A small helical binder for a Spirosoma universal stress protein

The surface this binder covers on the universal stress protein from Spirosoma runs across several helices and the strands and loops between them, mixing charged and hydrophobic side chains. The binder is a 73-residue miniprotein with two helices. All structures and outcomes here come from computer prediction, and none has been measured.

Target sequence: MKKALFITNCSVDSALALRNWAVENKQESIALTVVHPYDLESWELNKQAIKEAKQRAQYQLGSWLELLARLDGPDGWPGTLQTETLMASPRLAATIHLLLRTYDYVVVEDPWNQTPLVSAELLRRSGAQLCPLAESAGVLR

Starting binder: GHPPSEALLEELEELREELAPRKTRALRFASYMMDEDDDEEEVREALREALRYLEAAFAILELYIEEPAEESQ

Predicted complex (target, then binder):
């Protein structure tokens, strides 16, 4: 089973990008990890800030998963799906995951790889293939 | 594997500098939260999750950055 990391900002575009990628890879059994990164302003930790940020992130992820379920149609996702929130920027979340875990694919929401979420050196060392999220993915439909 | 490239080491050092204050603040706040009551379980879970990732990432960064004896040229 192939392992994939998907970094999402819980936008409609990221759900469409994931669906398009899943269709292109439907013949593979994929263990997908979806991460919704959330960050605290200047990392000032306090009870209220953490509570509000975590609750907002979980609500956004829950709503996004409902959207994804509607987009997948009757066939659904053929592999496994695990979700999490992580207190980090998207770049930091992707980097941490590549340092700590092994992935065959990294799917990120960066148009056309103009501002890569993860360095090419880290990707090469990890062995993961970067699957670009592109503005053109929605356009090419 | 083989040693990280110079470009990768520079990126990992920048990452370490970004993570260090986050780790320090999270550890300090976790110590504070250990004495709190049970109405903050959601905050404790979020903080524990963040620390798990930060501590593990730091451990791996230390291996990459502090392996000068393994430079093979």
């Amino acid at each position: 089973m192939k392992k994939a990391l998907f970094i999402t900002n819980c936008s409609v575009d990221s759900a469409l990008a994931l669906r398009n990628w899943a269709v292109e890879n439907k013949q593979e059994s994929i263990a997908l990890t979806v991460v919704h990164p959330y960050d605290l302003e200047s990392w000032e930790l306090n009870k209220q800030a953490i509570k509000e940020a975590k609750q907002r992130a979980q609500y956004q992820l829950g709503s996004w998963l409902e959207l994804l379920a509607r987009l997948d149609g009757p066939d659904g996702w053929p592999g496994t799906l695990q979700t999490e929130t992580l207190m980090a920027s998207p770049r930091l979340a992707a980097t941490i995951h590549l340092l700590l875990r092994t992935y065959d694919y990294v799917v990120v929401e960066d148009p056309w790889n103009q501002t890569p979420l993860v360095s090419a050196e880290l990707l090469r060392r990890s062995g993961a293939q970067l699957c670009p999220l592109a503005e053109s993915a929605g356009v090419l439909r | 594997g083989h040693p990280p490239s110079e470009a990768l080491l520079e990126e990992l050092e920048e990452l370490r500098e970004e993570l260090a204050p986050r780790k320090t603040r999270a550890l300090r706040f976790a110590s504070y939260m250990m004495d709190e009551d049970d109405d903050e379980e959601e905050v404790r879970e979020a903080l524990r999750e963040a620390l798990r990732y930060l501590e593990a990432a730091f451990a791996i960064l230390e291996l990459y950055i502090e392996e000068p004896a393994e430079e093979s040229q």

Each round makes replacements in the incumbent, the best binder so far, and compares the variant with it.

Q: In round 1, binder Glu11 hydrogen-bonds to target Ser119, and binder Met33 rests against target Lys47, both from the first helix. Do Glu11Ala and Met33Leu together make a better or a worse binder?

A: A far worse one, by prediction. The variant has no reliable placement on the target. Alanine cannot make the hydrogen bond, and branched leucine may fit less well than flexible methionine, but either replacement could be responsible.

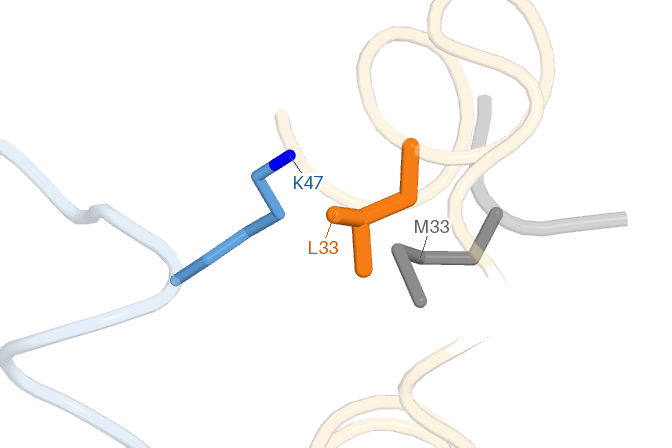
Met33Leu beside target Lys47, with the old side chain gray, the new one orange and target residues blue. Only one of the repeated predictions is pictured each time, with dashes for its possible hydrogen bonds; a bond that most other predictions lack is treated as absent in the text.

Q: Round 2 tries Glu42Leu and Ala46Gln in the second helix. Glu42 lies against target Gln55 and hydrogen-bonds to it, while Ala46 grazes target Tyr38, Ile50 and Lys54. True or false: variant and incumbent are predicted to bind about equally?

A: False; predicted binding is far worse, with no dependable pose. Losing a polar partner for Gln55 or crowding the space around position 46 could each explain it.

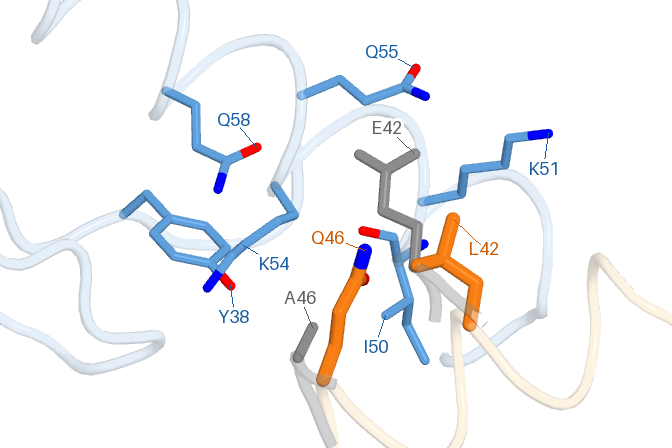
Glu42Leu and Ala46Gln with target Tyr38, Ile50, Lys51, Lys54, Gln55 and Gln58.

Q: Binder Tyr32, in the first helix, only brushes target Lys47, and binder Leu47, in the second, brushes target Leu45. What do Tyr32Trp and Leu47Phe do to target engagement in round 3?

A: Probably much weaker engagement, since the prediction finds no convincing pose. Both side chains grow and may not fit, though such slight original contacts explain little.

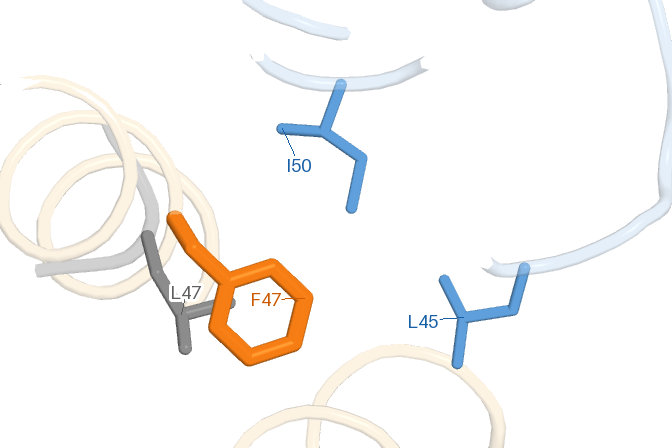
Leu47Phe with target Leu45 and Ile50.

Q: Binder Arg22, in the first helix, forms a salt bridge with Asp39 and lies against Trp43 in a target loop. Briefly, for round 4: Arg22Ser and binding?

A: Predicted to impair it severely, leaving the placement uncertain. Short, neutral serine presumably offers neither a charge for the aspartate nor a long chain for the tryptophan ring.

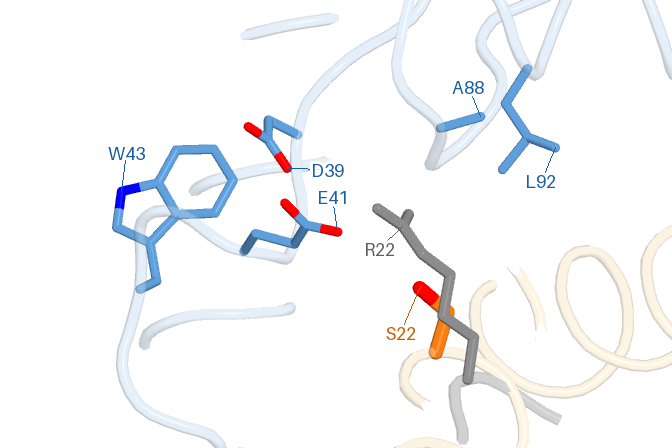
Arg22Ser with target Asp39, Glu41, Trp43, Ala88 and Leu92.

Q: Round 5 returns to the arginine beside target Asp39 and Trp43. What is the expected effect of Arg22Met?

A: Binding is expected to diminish greatly, again without a reliable pose. Methionine keeps much of the length, which suggests that arginine's charged tip matters.

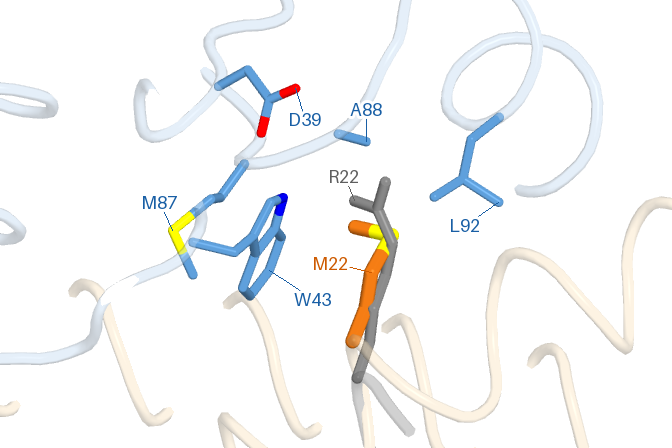
Arg22Met with target Asp39, Trp43, Met87, Ala88 and Leu92.

Q: Binder Leu61, in the second helix, presses on target Leu99. Does Leu61Asn make a better or a worse binder in round 6?

A: A better one, by prediction, and it becomes the incumbent. Asn61 has no lasting target contact, but the pose shifts. Binder Glu14 gains a salt bridge with target Arg91, and binder Glu18 hydrogen-bonds to target Ser89 and lies on Leu92. Binder Leu8, Phe29 and Glu40 lose target Leu122, Asn46 and Lys47, respectively. The benefit seems indirect: giving up a hydrophobic contact may let the binder settle differently.

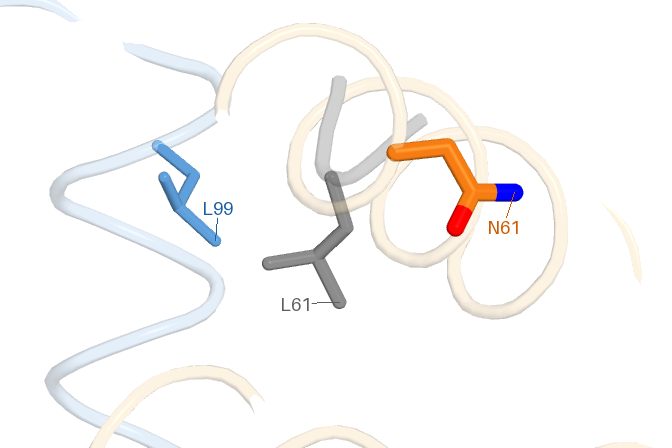
Leu61Asn with target Leu99.

Q: Round 7 makes Glu49Asp and Leu63Phe in the second helix. Glu49 forms a salt bridge with target Lys54, and Leu63 skims target Leu99 and Arg125. True or false: predicted binding stays about equal?

A: False; the variant is predicted to bind far better, and both replacements are carried forward. Asp49 keeps the salt bridge, Phe63 settles against Leu99, and binder Pro3 gains a backbone hydrogen bond to Arg125. The broad ring plausibly covers Leu99 better, but the credit cannot be divided between the replacements.

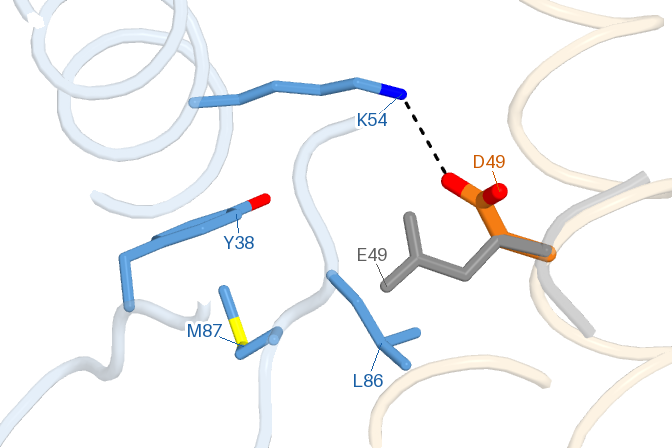
Glu49Asp with target Tyr38, Lys54, Leu86 and Met87.

Q: Binder Leu8, early in the first helix, rests on target Glu121. What follows for engagement from Leu8Ser in round 8?

A: Much weaker engagement is predicted. Ser8 still touches Glu121, and binder Phe63 gains target Arg125. However, backbone hydrogen bonds vanish from binder His2 and Pro3 to Arg125, and from binder Ser5 to Glu121. Leucine's bulk may hold the binder's N-terminal loop in place.

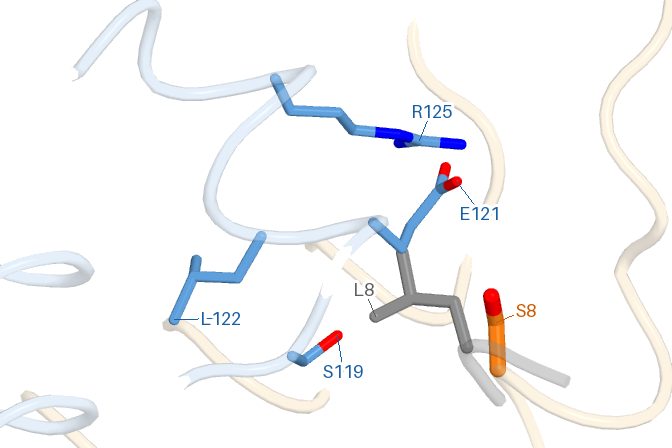
Leu8Ser with target Ser119, Glu121, Leu122 and Arg125.

Q: Leu8 lies on target Glu121, and binder Ile60, in the second helix, lies on target Leu99. Briefly, for round 9: Leu8Ser plus Ile60Val and binding?

A: Predicted to impair it greatly. Ser8 keeps its contact, Val60 hardly reaches Leu99, and Phe63 adds target Leu122 and Arg125. Pro3 and Ser5 again lose their hydrogen bonds to the target. Leu8Ser alone is already costly, so valine's share is unclear here.

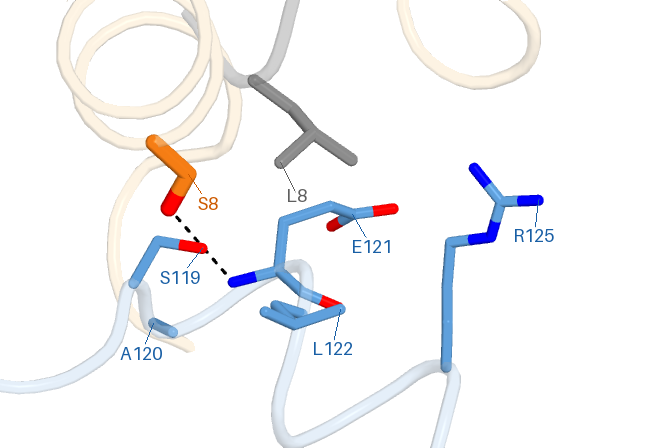
Leu8Ser with target Ser119, Ala120, Glu121, Leu122 and Arg125.

Q: Round 10 changes only the isoleucine that meets target Leu99. What is the expected effect of Ile60Lys?

A: Binding is expected to fall sharply, and no trustworthy pose emerges. A flexible, charged lysine is probably a poor substitute for compact hydrophobic bulk against a leucine.

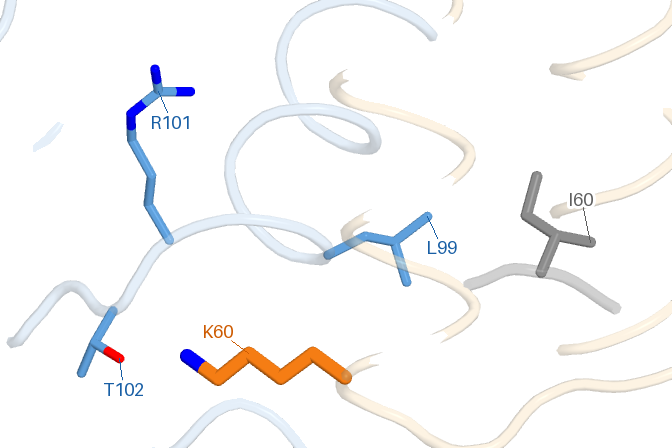
Ile60Lys, overlaid on the incumbent's pose, with target Leu99, Arg101 and Thr102.

Q: Binder Ala46 now has no consistent target contact. Does Ala46Glu make a better or a worse binder in round 11?

A: Neither; predicted binding stays comparable, and the incumbent remains. Glu46 forms a salt bridge with target Lys54. Binder Arg22 gains target Met87, Arg25 trades its salt bridge with target Asp39 for hydrogen bonds to the backbone of Trp43 and Glu44, and Phe29 loses target Lys51. The changes may cancel, and Lys54 already has a partner in binder Asp49.

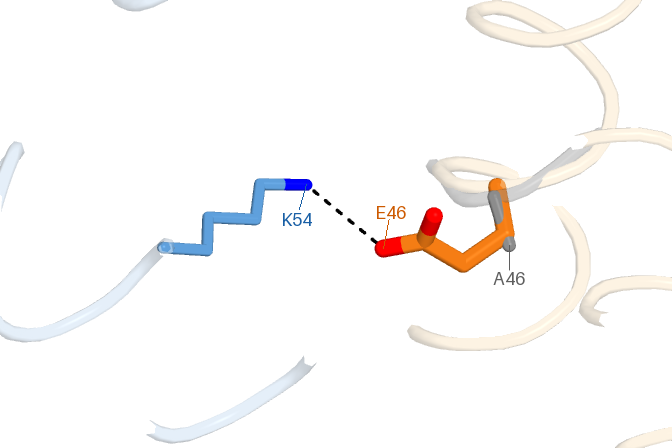
Ala46Glu with target Lys54.

Q: Round 12 pairs Ile60Val with Tyr64His. Ile60 contacts target Leu99, while Tyr64, further along the helix, has no lasting target contact. True or false: variant and incumbent are expected to bind about equally?

A: False; predicted binding is far worse. Val60 only grazes Leu99 and His64 finds no steady partner, although binder Arg25 gains target Met87 and Phe63 gains target Arg125. Looser packing on Leu99 is a plausible cause, but histidine may contribute.

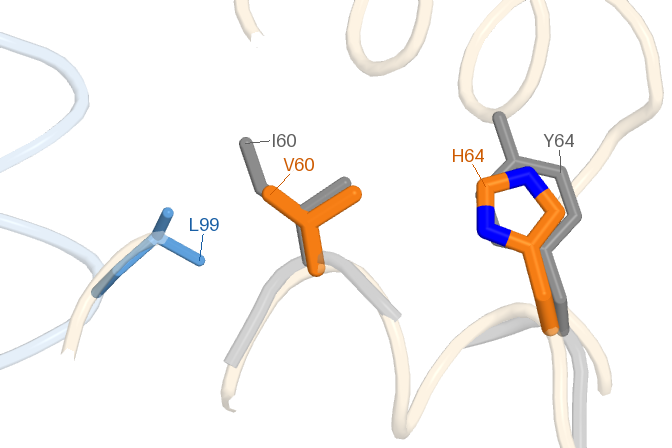
Ile60Val and Tyr64His with target Leu99.

Q: In round 13, Ile60 is still against target Leu99. What does Ile60Ala mean for engagement?

A: Probably far weaker engagement, as the prediction cannot place the binder reliably. Alanine is nonpolar and suits a helix, but is likely too short to fill this space.

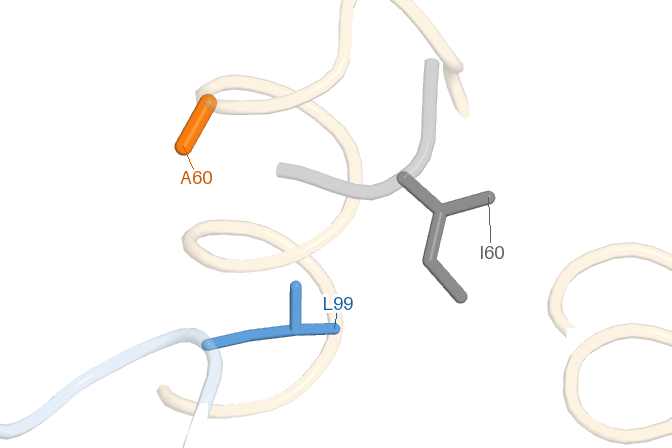
Ile60Ala, overlaid on the incumbent's pose, with target Leu99.

Q: Binder Phe63 also leans on target Leu99. Briefly, for round 14: Phe63Lys and binding?

A: Predicted to impair it badly, with no well-defined pose. Lysine removes the ring from Leu99 and may bring a positive charge too near target Arg125.

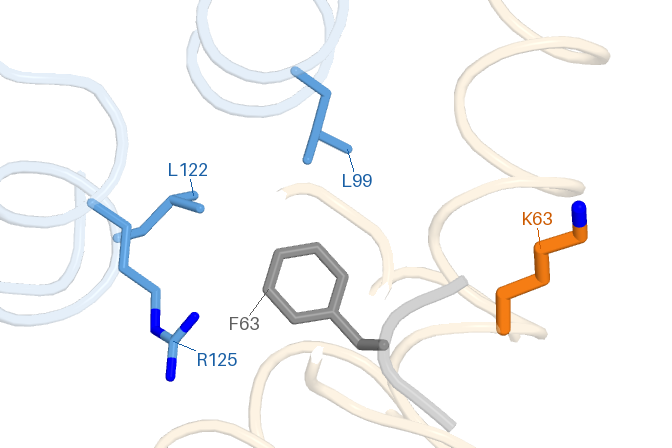
Phe63Lys, overlaid on the incumbent's pose, with target Leu99, Leu122 and Arg125.

Q: Binder Tyr32 now lies against target Lys47. What is the expected effect of Tyr32Arg in round 15?

A: It is expected to enhance binding, and the variant becomes the incumbent. Arg32 lies along target Leu45 instead, while binder Arg25 loses its salt bridge with target Asp39. Arginine's long stem may cover the leucine while its charge stays in water, though the contacts only partly explain the gain.

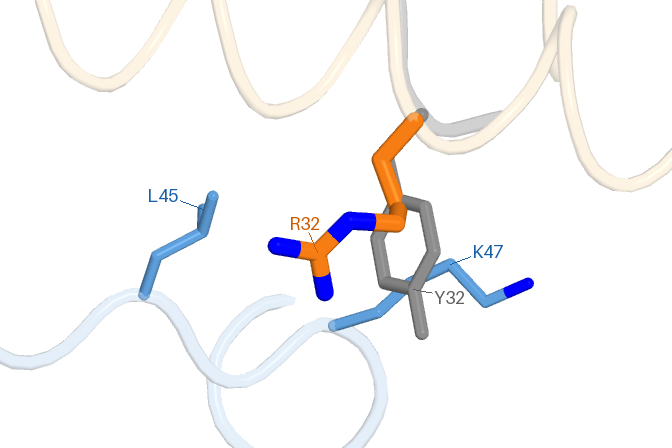
Tyr32Arg with target Leu45 and Lys47.

Q: Round 16 tries Ile60Val alone, at the contact with target Leu99. Is this a better or a worse binder?

A: A far worse one, by prediction, and its placement is uncertain. Valine is just one carbon smaller. With lysine and alanine also faring poorly, the site appears to need both isoleucine's reach and its nonpolar character.

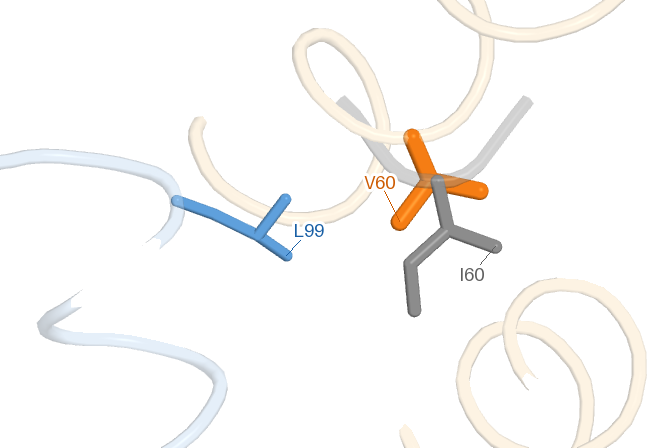
Ile60Val with target Leu99.

Q: Round 17 combines Arg22Glu and Met33Leu. Arg22 pairs with target Asp39 and touches Trp43, Met87 and Ala88, while Met33 rests on target Lys47. True or false: predicted binding stays about equal?

A: False; it is far worse, and the prediction gives no dependable pose. Glutamate would face a like charge in Asp39, consistent with the earlier need for arginine. Met33Leu is never tested alone, so its effect is unknown.

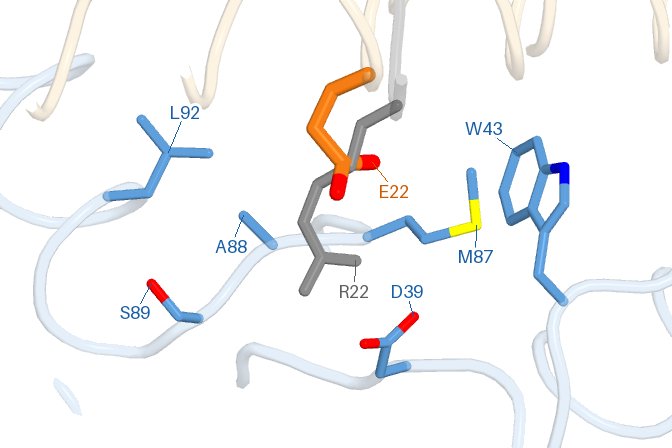
Arg22Glu with target Asp39, Trp43, Met87, Ala88, Ser89 and Leu92.

Q: Binder Phe29, in the first helix, covers Lys47, Ile50 and Lys51 on a target helix. How does Phe29Glu affect engagement in round 18?

A: Weaker engagement is predicted. Glu29 just brushes Lys47 and Ile50. Binder Arg32 moves from target Leu45 to Lys47, Pro21 leaves target Trp43, and Arg25 loses its hydrogen bond to the backbone of target Ser42. Despite the lysines' charge, their carbon stems and Ile50 seem to prefer a ring.

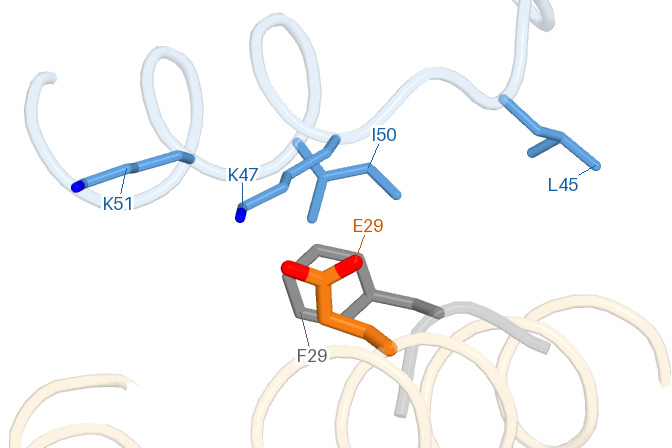
Phe29Glu with target Leu45, Lys47, Ile50 and Lys51.

Q: Binder Pro21, in the first helix, sits against target Trp43. Briefly, for round 19: Pro21Glu and binding?

A: Predicted to impair it. Glu21 makes no lasting contact, and binder Glu11, Glu14 and Leu15 lose contacts with target Arg91. Binder Leu19, Arg22 and Glu42 gain packing against target Ile96, Leu92 and Lys51, respectively. Proline's ring suits a tryptophan face, and its rigidity may also shape the helix.

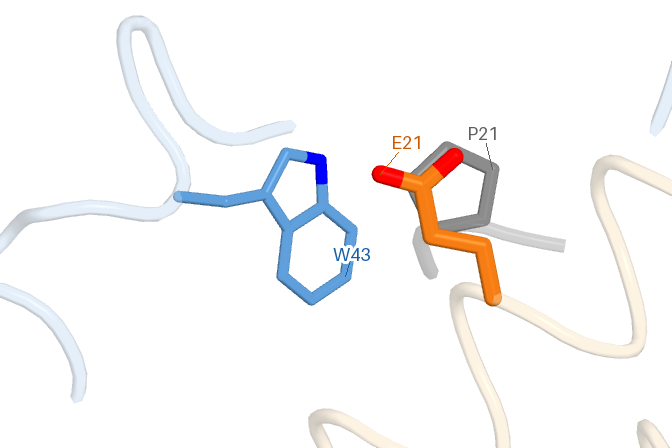
Pro21Glu with target Trp43.

The best design is the incumbent from round 15, carrying Tyr32Arg, Glu49Asp, Leu61Asn and Leu63Phe. Its modelled interface is confident, and it is predicted to bind far better than the start.

Final binder: GHPPSEALLEELEELREELAPRKTRALRFASRMMDEDDDEEEVREALRDALRYLEAAFAINEFYIEEPAEESQ

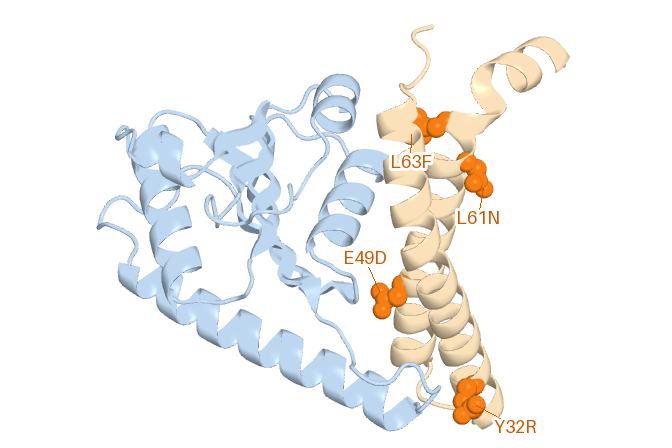
The whole final complex, with the target pale blue, the binder pale orange and side chains that differ from the start as orange spheres.

The predictions favor substantial nonpolar side chains at several binder positions: Ile60 and Phe63 against target Leu99, Phe29 over target Ile50 and its neighboring lysines, and Leu8 by target Glu121, where it seems to support the N-terminal hydrogen bonds. At the target's Asp39 and Trp43 loop they favor Arg22 and Pro21, with Arg32 along target Leu45. Position 61 does better as asparagine than leucine, apparently through the pose.

Acidic binder residues meet the target's positive charges in the final model: Glu11 and Glu14 at Arg91, Glu36, Asp38 and Glu42 around Lys47 and Lys51, and Glu45 and Asp49 at Lys54. Their individual worth is largely untested, and another acid at Lys54 brings no predicted gain. The predictions argue against shrinking positions 8 or 60, removing the positive charge at 22, or placing charges on the packing sites at 21, 29, 60 and 63.